Interviewer: The target is a bacterial DUF2190 family protein, or possibly one domain of it: MSATFIHDGCYLDYTPPADVLAGAVVVLADALGITRRPIPAGTLGALAMEGVFDVARTPGGVIPQGTRLFWDAAGQRATLTGVDPVTAIANRTLGIAALDSPDTAVAIRVRLNHFG

The starting design is a 93-residue minibinder: SLSLEDLKRQLERVYRKMGQEAPPLPPEFLRRFRALSEEEQQEVLREQVRILEKLADARTDEEVQAAYREAARFKEKVARLFGESERRQREQQ

Co-folded model of the target and the binder:
Amino acid sequence: MSATFIHDGCYLDYTPPADVLAGAVVVLADALGITRRPIPAGTLGALAMEGVFDVARTPGGVIPQGTRLFWDAAGQRATLTGVDPVTAIANRTLGIAALDSPDTAVAIRVRLNHFG
Amino acid sequence: SLSLEDLKRQLERVYRKMGQEAPPLPPEFLRRFRALSEEEQQEVLREQVRILEKLADARTDEEVQAAYREAARFKEKVARLFGESERRQREQQ
Repeated sequence: MSATFIHDGCYLDYTPPADVLAGAVVVLADALGITRRPIPAGTLGALAMEGVFDVARTPGGVIPQGTRLFWDAAGQRATLTGVDPVTAIANRTLGIAALDSPDTAVAIRVRLNHFG
Repeated sequence: SLSLEDLKRQLERVYRKMGQEAPPLPPEFLRRFRALSEEEQQEVLREQVRILEKLADARTDEEVQAAYREAARFKEKVARLFGESERRQREQQ
């Protein structure tokens, strides 16, 4: 036997070192997770590893459904740029736009951790 | 000394870890970088390569998060260097 089922894996157990608010994007080693509830420091909580979430977005421009999005950790928002145009540092992949987002929007609906 | 090829190589390593092809360096970055002095260019490249190596080599979420905190601090520094360089160029005209 080379593998044993534990659970579906939609959420991971997560114990933050500091208080985390609901709706926080947490950068893991090779993925992103989002909290759905506040998690006090040192307390076992859960990170959503999939799903559709509204997050702050980079201003300006229409973003069509299916567009690949990245996480701007400094700005705490979804961005179109995989490489930061100021620092040339790689942004972590966030997912894809789940719906069209008009140029006036301040938030965007994202399907988290889409690989494709 | 470091070069833009060293920077590209580290970007490729980070993107390979994410299972993606590295995009080209942003044209805005390249234009502003090339306007820096050689000494400033080396300072920027040393920090960029160092941070990207940390991202490529990171094995824990804490290591990745620390690297992105460093990137945020570096963004403030490099934006200042670009602004100072551009101000110098305007004063020479």

How does it sit?

Designer: Its four helices and a loop gather around the target's loop from Gly82 to Thr93, and helix 4 also reaches target Val27 to Ala29. Every structure and outcome here comes from computation, with nothing measured in a lab.

Interviewer: We begin with Pro26Thr. This binder loop proline rests on target Val83 and Pro85. Is the variant worth synthesizing for tighter predicted binding?

Designer: No, it is predicted to bind far worse, and no reliable pose emerges. Proline's ring likely both stiffens the loop and supplies a nonpolar contact.

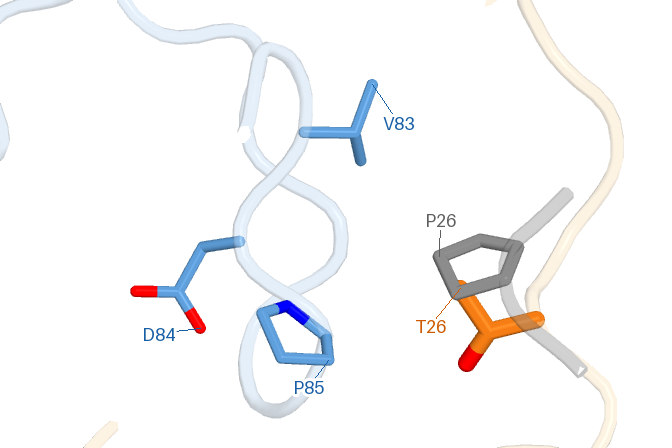
Pro26Thr beside target Val83, Asp84 and Pro85, with the old side chain gray, the new one orange and target residues blue. Dashes in these pictures mark polar contacts in a single prediction; the text goes by what most predictions agree on, which may be fewer bonds.

Interviewer: Gln48Phe/Leu52Trp changes helix 3. Both original residues touch target Ile89, and Gln48 hydrogen-bonds to the target's Thr87 backbone. How does it stack up against the parent, our best design so far?

Designer: Far behind in the prediction, with no dependable placement. Two bulky rings may crowd the site, and phenylalanine cannot make that bond, but the effects aren't separable.

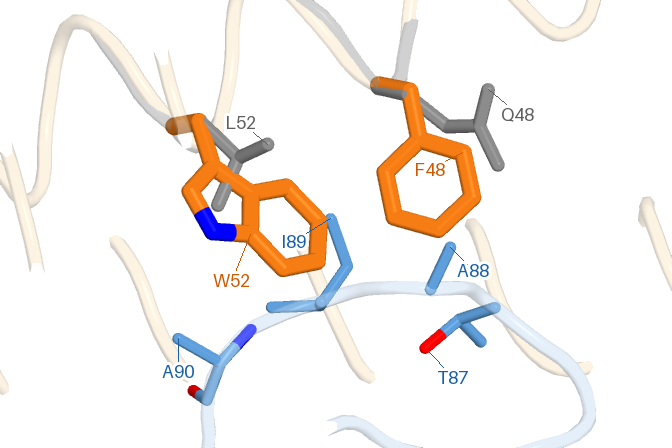
Gln48Phe/Leu52Trp laid onto the parent's pose, near target Thr87 to Ala90.

Interviewer: Gln89Arg alters a helix 4 residue with no steady target contact. Better, worse or the same?

Designer: Predicted to be far better, so it becomes the parent. The arginine makes no steady contact either. Binder Asp61 gains a hydrogen bond to the target's Ala29 backbone, but the contacts don't explain so large a gain.

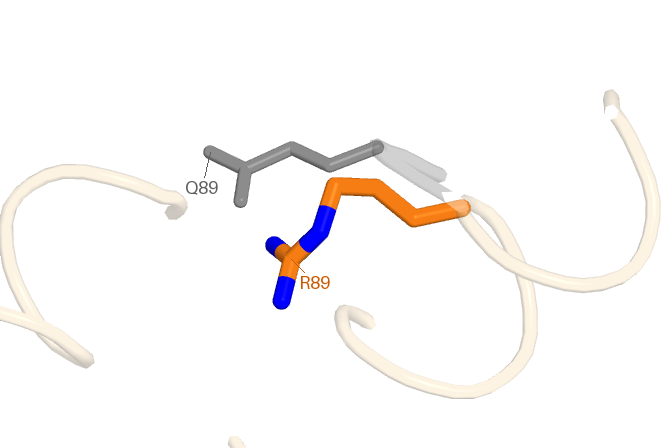
Gln89Arg, with no target residue close enough to draw.

Interviewer: Phe82 in helix 4 only grazes target Val86. What does Phe82Asn do to binding?

Designer: It severely impairs predicted binding, leaving the pose uncertain. With so little contact to lose, the ring may matter for the binder's own packing.

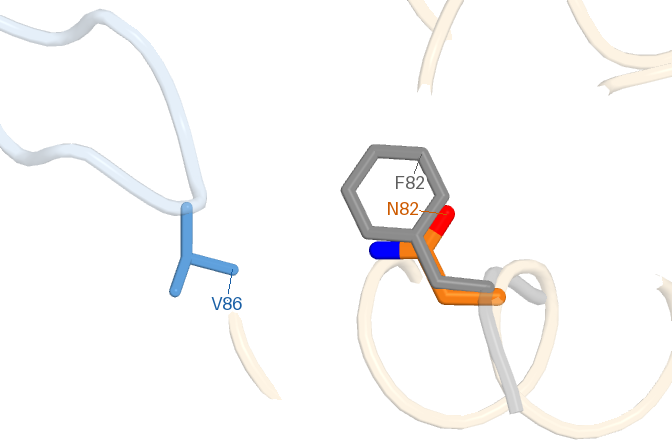
Phe82Asn laid onto the parent's pose, near target Val86.

Interviewer: Gln48Asn shortens the side chain that bonds to the target's Thr87 backbone. Upgrade or downgrade?

Designer: A large predicted downgrade, without a trustworthy pose. The amide survives but is one carbon closer to the helix, so glutamine's reach probably matters.

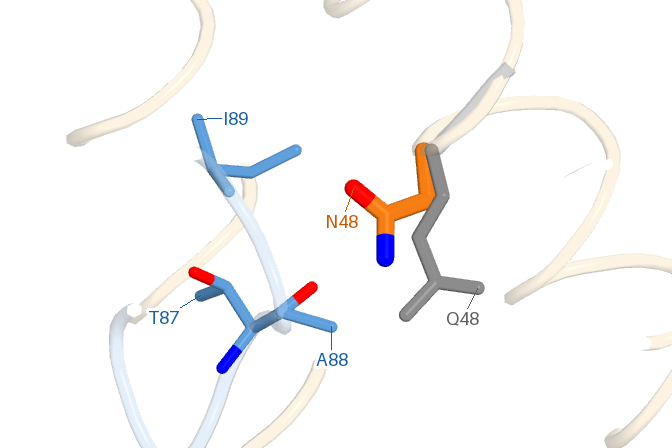
Gln48Asn laid onto the parent's pose, near target Thr87, Ala88 and Ile89.

Interviewer: Phe74 in helix 4 lies against target Thr87. Is Phe74Met worth making?

Designer: No, much weaker binding is expected. Methionine touches target Thr87 and Ile89, and binder Gln48 also settles against Thr87. The added contacts don't account for the drop; perhaps a flexible chain fills this space less well than a ring.

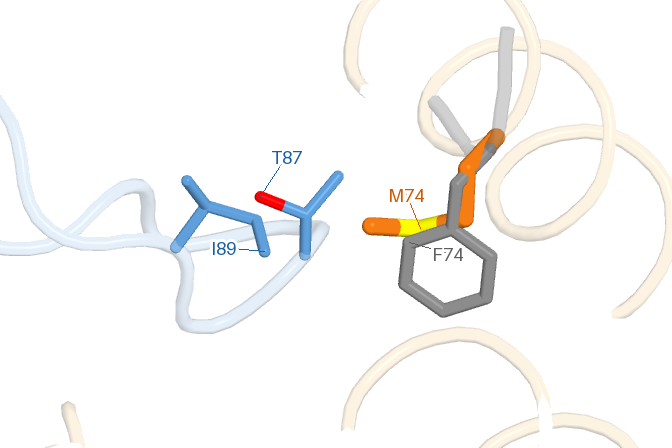
Phe74Met with target Thr87 and Ile89.

Interviewer: How does Phe74Trp, at that same contact with target Thr87, compare with the parent?

Designer: It is modelled far behind. Tryptophan hardly reaches Thr87, although binder Gln48 and Lys75 add packing. Together with methionine, this suggests the site suits phenylalanine's particular size and shape.

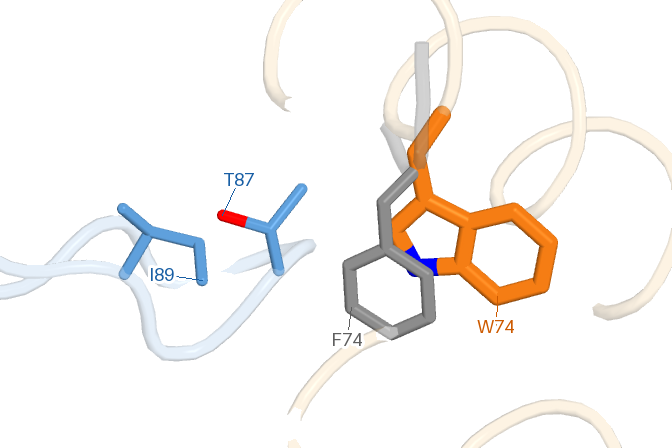
Phe74Trp with target Thr87 and Ile89.

Interviewer: Next is Asp57Asn/Lys75Arg. Asp57 in helix 3 has no lasting target contact. Lys75 in helix 4 forms a salt bridge with target Asp84 and leans on target Val86 and Thr87. Better, worse or the same?

Designer: About the same by prediction, so the parent stays. Asn57 remains out of contact, while arginine keeps lysine's partners and adds a bridge to target Asp72. Either long, positive side chain seems to serve.

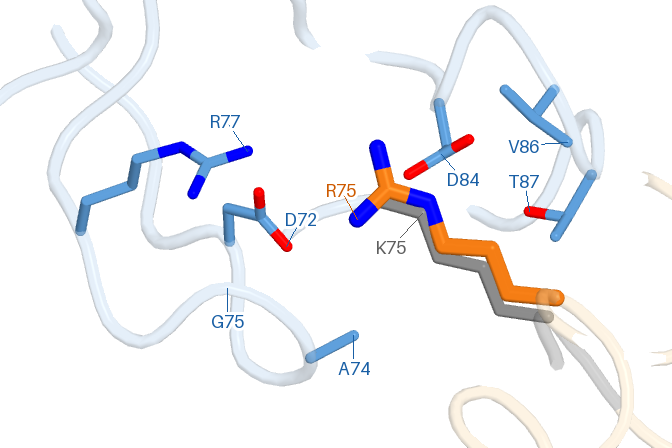
Lys75Arg with target residues including Asp72, Asp84, Val86 and Thr87.

Interviewer: Explain the effect of Lys8Gln/Asp61Gln. Lys8 in helix 1 has no regular target partner. Asp61 in helix 4 touches target Leu28 and bonds to the target's Ala29 backbone.

Designer: It impairs computed binding. Gln8 stays uninvolved, and Gln61 keeps Leu28 but bonds to target Tyr14 instead. Helix 1 contacts shift, and binder Gln65 and Tyr68 lose target Val27. The longer residue at 61 may displace helix 4, though neither mutation is isolated.

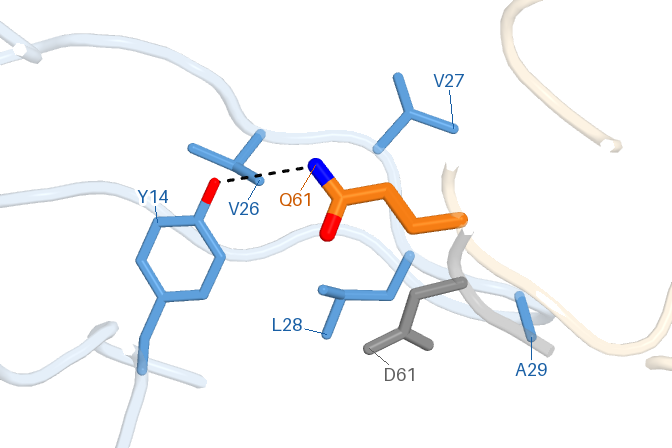
Asp61Gln with target Tyr14 and Val26 to Ala29.

Interviewer: Tyr68Lys/Ala71Val is in helix 4. Tyr68 contacts target Val27 and Ala73 and bonds to the target's Ala90 backbone, while Ala71 touches target Ile89. Upgrade or downgrade?

Designer: A steep downgrade in the model, with no convincing pose. Losing a ring that links separate target segments is a plausible cause, but both positions change together.

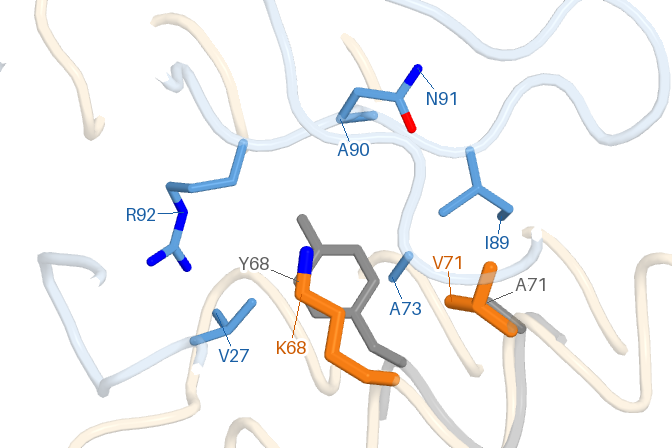
Tyr68Lys/Ala71Val laid onto the parent's pose, near target Val27, Ala73 and Ile89 to Arg92.

Interviewer: Now Met18Glu/Ala71Val. Met18 in helix 1 just brushes target Asn91, and Ala71 still meets target Ile89. Worth synthesizing?

Designer: Yes, likely worth it: predicted binding improves, and both mutations carry forward. Glu18 forms a salt bridge with target Arg92 and a hydrogen bond with target Thr93. Val71 stays on target Ile89, and binder Phe74 joins it. Charge pairing and fuller packing could each help. Valine being acceptable here also points toward Tyr68Lys as the previous round's problem.

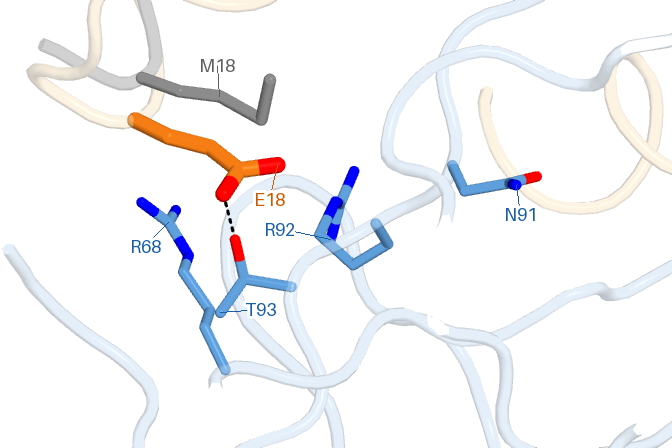
Met18Glu with target Arg68, Asn91, Arg92 and Thr93.

Interviewer: Pro27 in helix 2 makes no steady target contact. How does Pro27Glu stack up?

Designer: Roughly level in the prediction, so it isn't kept. Glutamate finds no partner, and a new backbone hydrogen bond between binder Phe29 and target Pro85 brings no evident benefit.

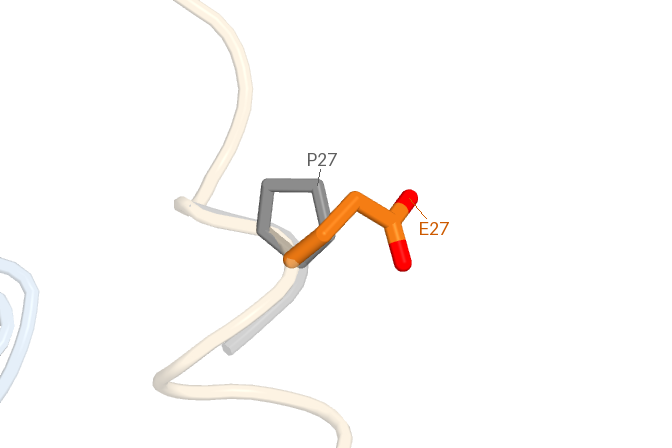
Pro27Glu, with no target residue near enough to show.

Interviewer: Lys75Ile replaces the lysine that pairs with target Asp84 and lies along target Val86 and Thr87. Better, worse or the same?

Designer: Far worse, the model predicts, and the pose is unresolved. Isoleucine is nonpolar but lacks the charge and reach that lysine and arginine share, which probably matter beside Asp84.

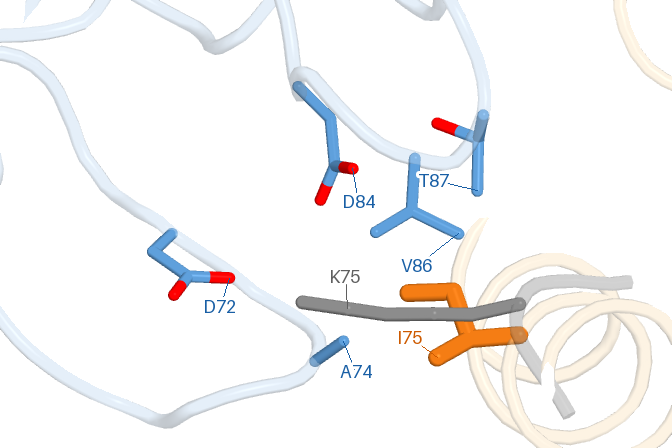
Lys75Ile with target residues including Asp72, Asp84, Val86 and Thr87.

Interviewer: What does Glu18Leu/Leu52Phe do? Glu18 engages target Arg92 and Thr93, and Leu52 sits on target Ile89.

Designer: It sharply weakens predicted binding. Leu18 only skims target Asp30 and Arg92. Phe52 keeps Ile89, but binder Leu11 and Val14 lose target Ala90, and Leu11 also loses target Val83. The missing salt bridge, the added bulk or both may unseat helix 1.

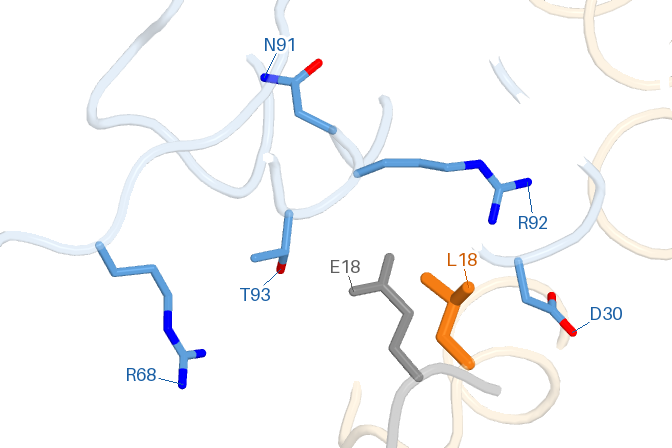
Glu18Leu with target Asp30, Arg68 and Asn91 to Thr93.

Interviewer: Tyr15 in helix 1 bonds to the backbone of target Gly82 and Asn91, and touches target Gly82 and Ala90. Is Tyr15Phe an upgrade or a downgrade?

Designer: A predicted upgrade, and the new parent. Both hydrogen bonds go, while the ring nestles against target Gly82, Val83 and Ala90. Burying a hydroxyl means stripping away its water, and those bonds may not have repaid the cost.

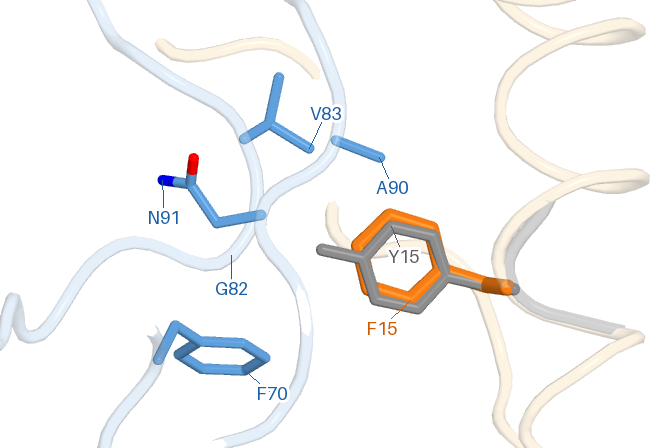
Tyr15Phe with target Phe70, Gly82, Val83, Ala90 and Asn91.

Interviewer: Consider Asp61Glu/Phe82Asn. Asp61 contacts target Leu28 and the Ala29 backbone, and Phe82 now packs against target Val86. Worth making?

Designer: No, it is predicted to bind worse. Asn82 lets go of Val86. Glu61 keeps Leu28 but turns to target Tyr14, as glutamine did, and binder Tyr68 again loses target Val27. Extra length at 61 may hurt, but Phe82Asn already fared badly alone and could explain the decline.

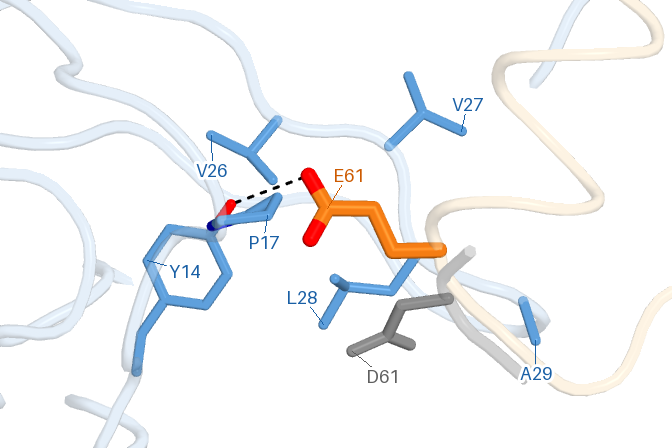
Asp61Glu with target residues including Tyr14, Leu28 and Ala29.

Interviewer: Pro24, in the binder's loop, has no consistent target contact. Where does Pro24Asn stand against the parent?

Designer: About level in predicted binding, so the parent remains. Asparagine is also out of contact, and binder Gln20 trades packing on target Arg68 for a bond to target Thr93. This proline seems more replaceable than Pro26.

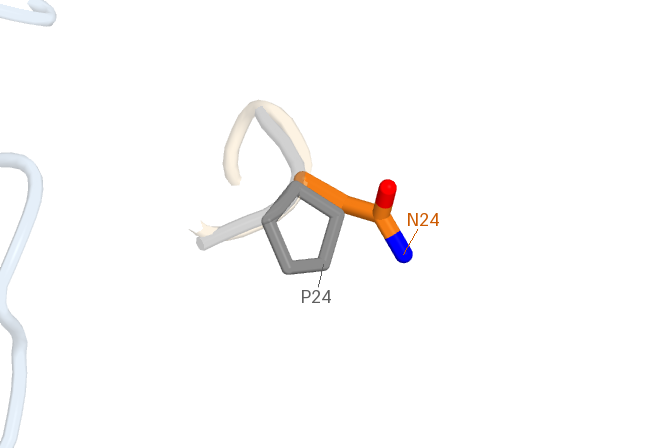
Pro24Asn, with no target residue within drawing range.

Interviewer: Phe29 in helix 2 rests on target Ala88. Is Phe29Tyr better, worse or the same?

Designer: Essentially the same, as computed, and it isn't adopted. Tyrosine keeps Ala88 and adds target Pro85, while binder Gln20 and Phe74 lose contact with target Arg68 and Ile89, respectively. Those changes may cancel.

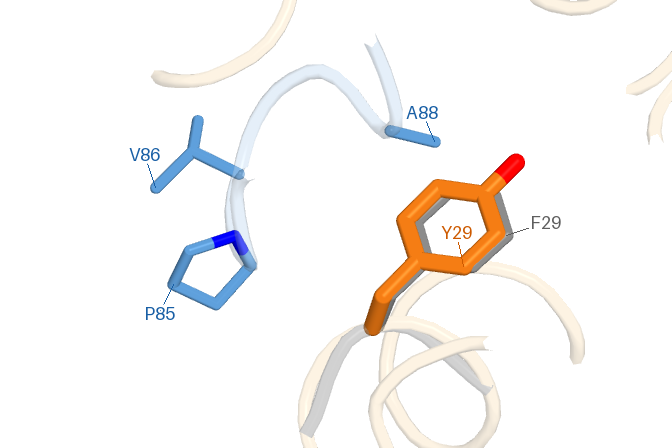
Phe29Tyr with target Pro85, Val86 and Ala88.

Interviewer: Which design comes out best overall?

Designer: The one carrying Tyr15Phe/Met18Glu/Ala71Val/Gln89Arg, predicted to bind far better than the start, with a confidently modelled interface: SLSLEDLKRQLERVFRKEGQEAPPLPPEFLRRFRALSEEEQQEVLREQVRILEKLADARTDEEVQAAYREVARFKEKVARLFGESERRRREQQ

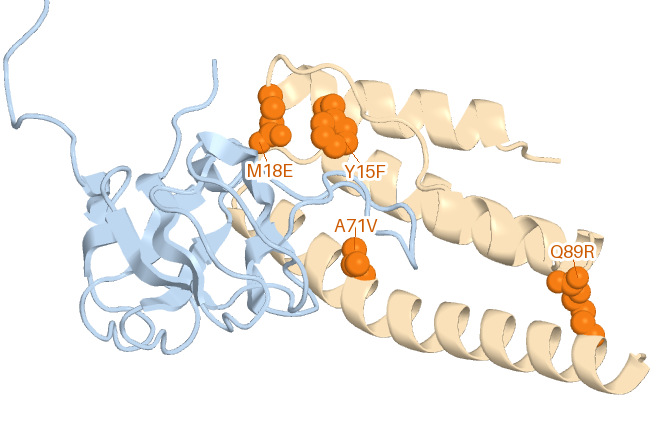
The whole final complex, with the target pale blue, the binder pale orange and side chains that differ from the start as orange spheres.

Interviewer: What does this target want from a binder?

Designer: The predictions favor a fitted nonpolar surface around its loop. Binder Phe15 and Pro26 cover target Val83; binder Ile51, Leu52 and Val71 surround target Ile89; and binder Phe74 and Phe82 meet target Thr87 and Val86.

They also favor well-placed polar partners on the binder: Gln48 for the target's Thr87 backbone, Tyr68 for its Ala90 backbone, and a long positive residue at 75 for its Asp84. With less certainty, since these were never changed alone, they favor Glu18 facing target Arg92 and a short Asp61 by target Ala29. Binder Arg89 is favored too, for reasons the contacts leave unclear.

They disfavor replacing binder Pro26 or Phe82 with polar residues, shortening Gln48, swapping Phe74 for methionine or tryptophan, removing the charge at 75 and, tentatively, putting large rings at 52.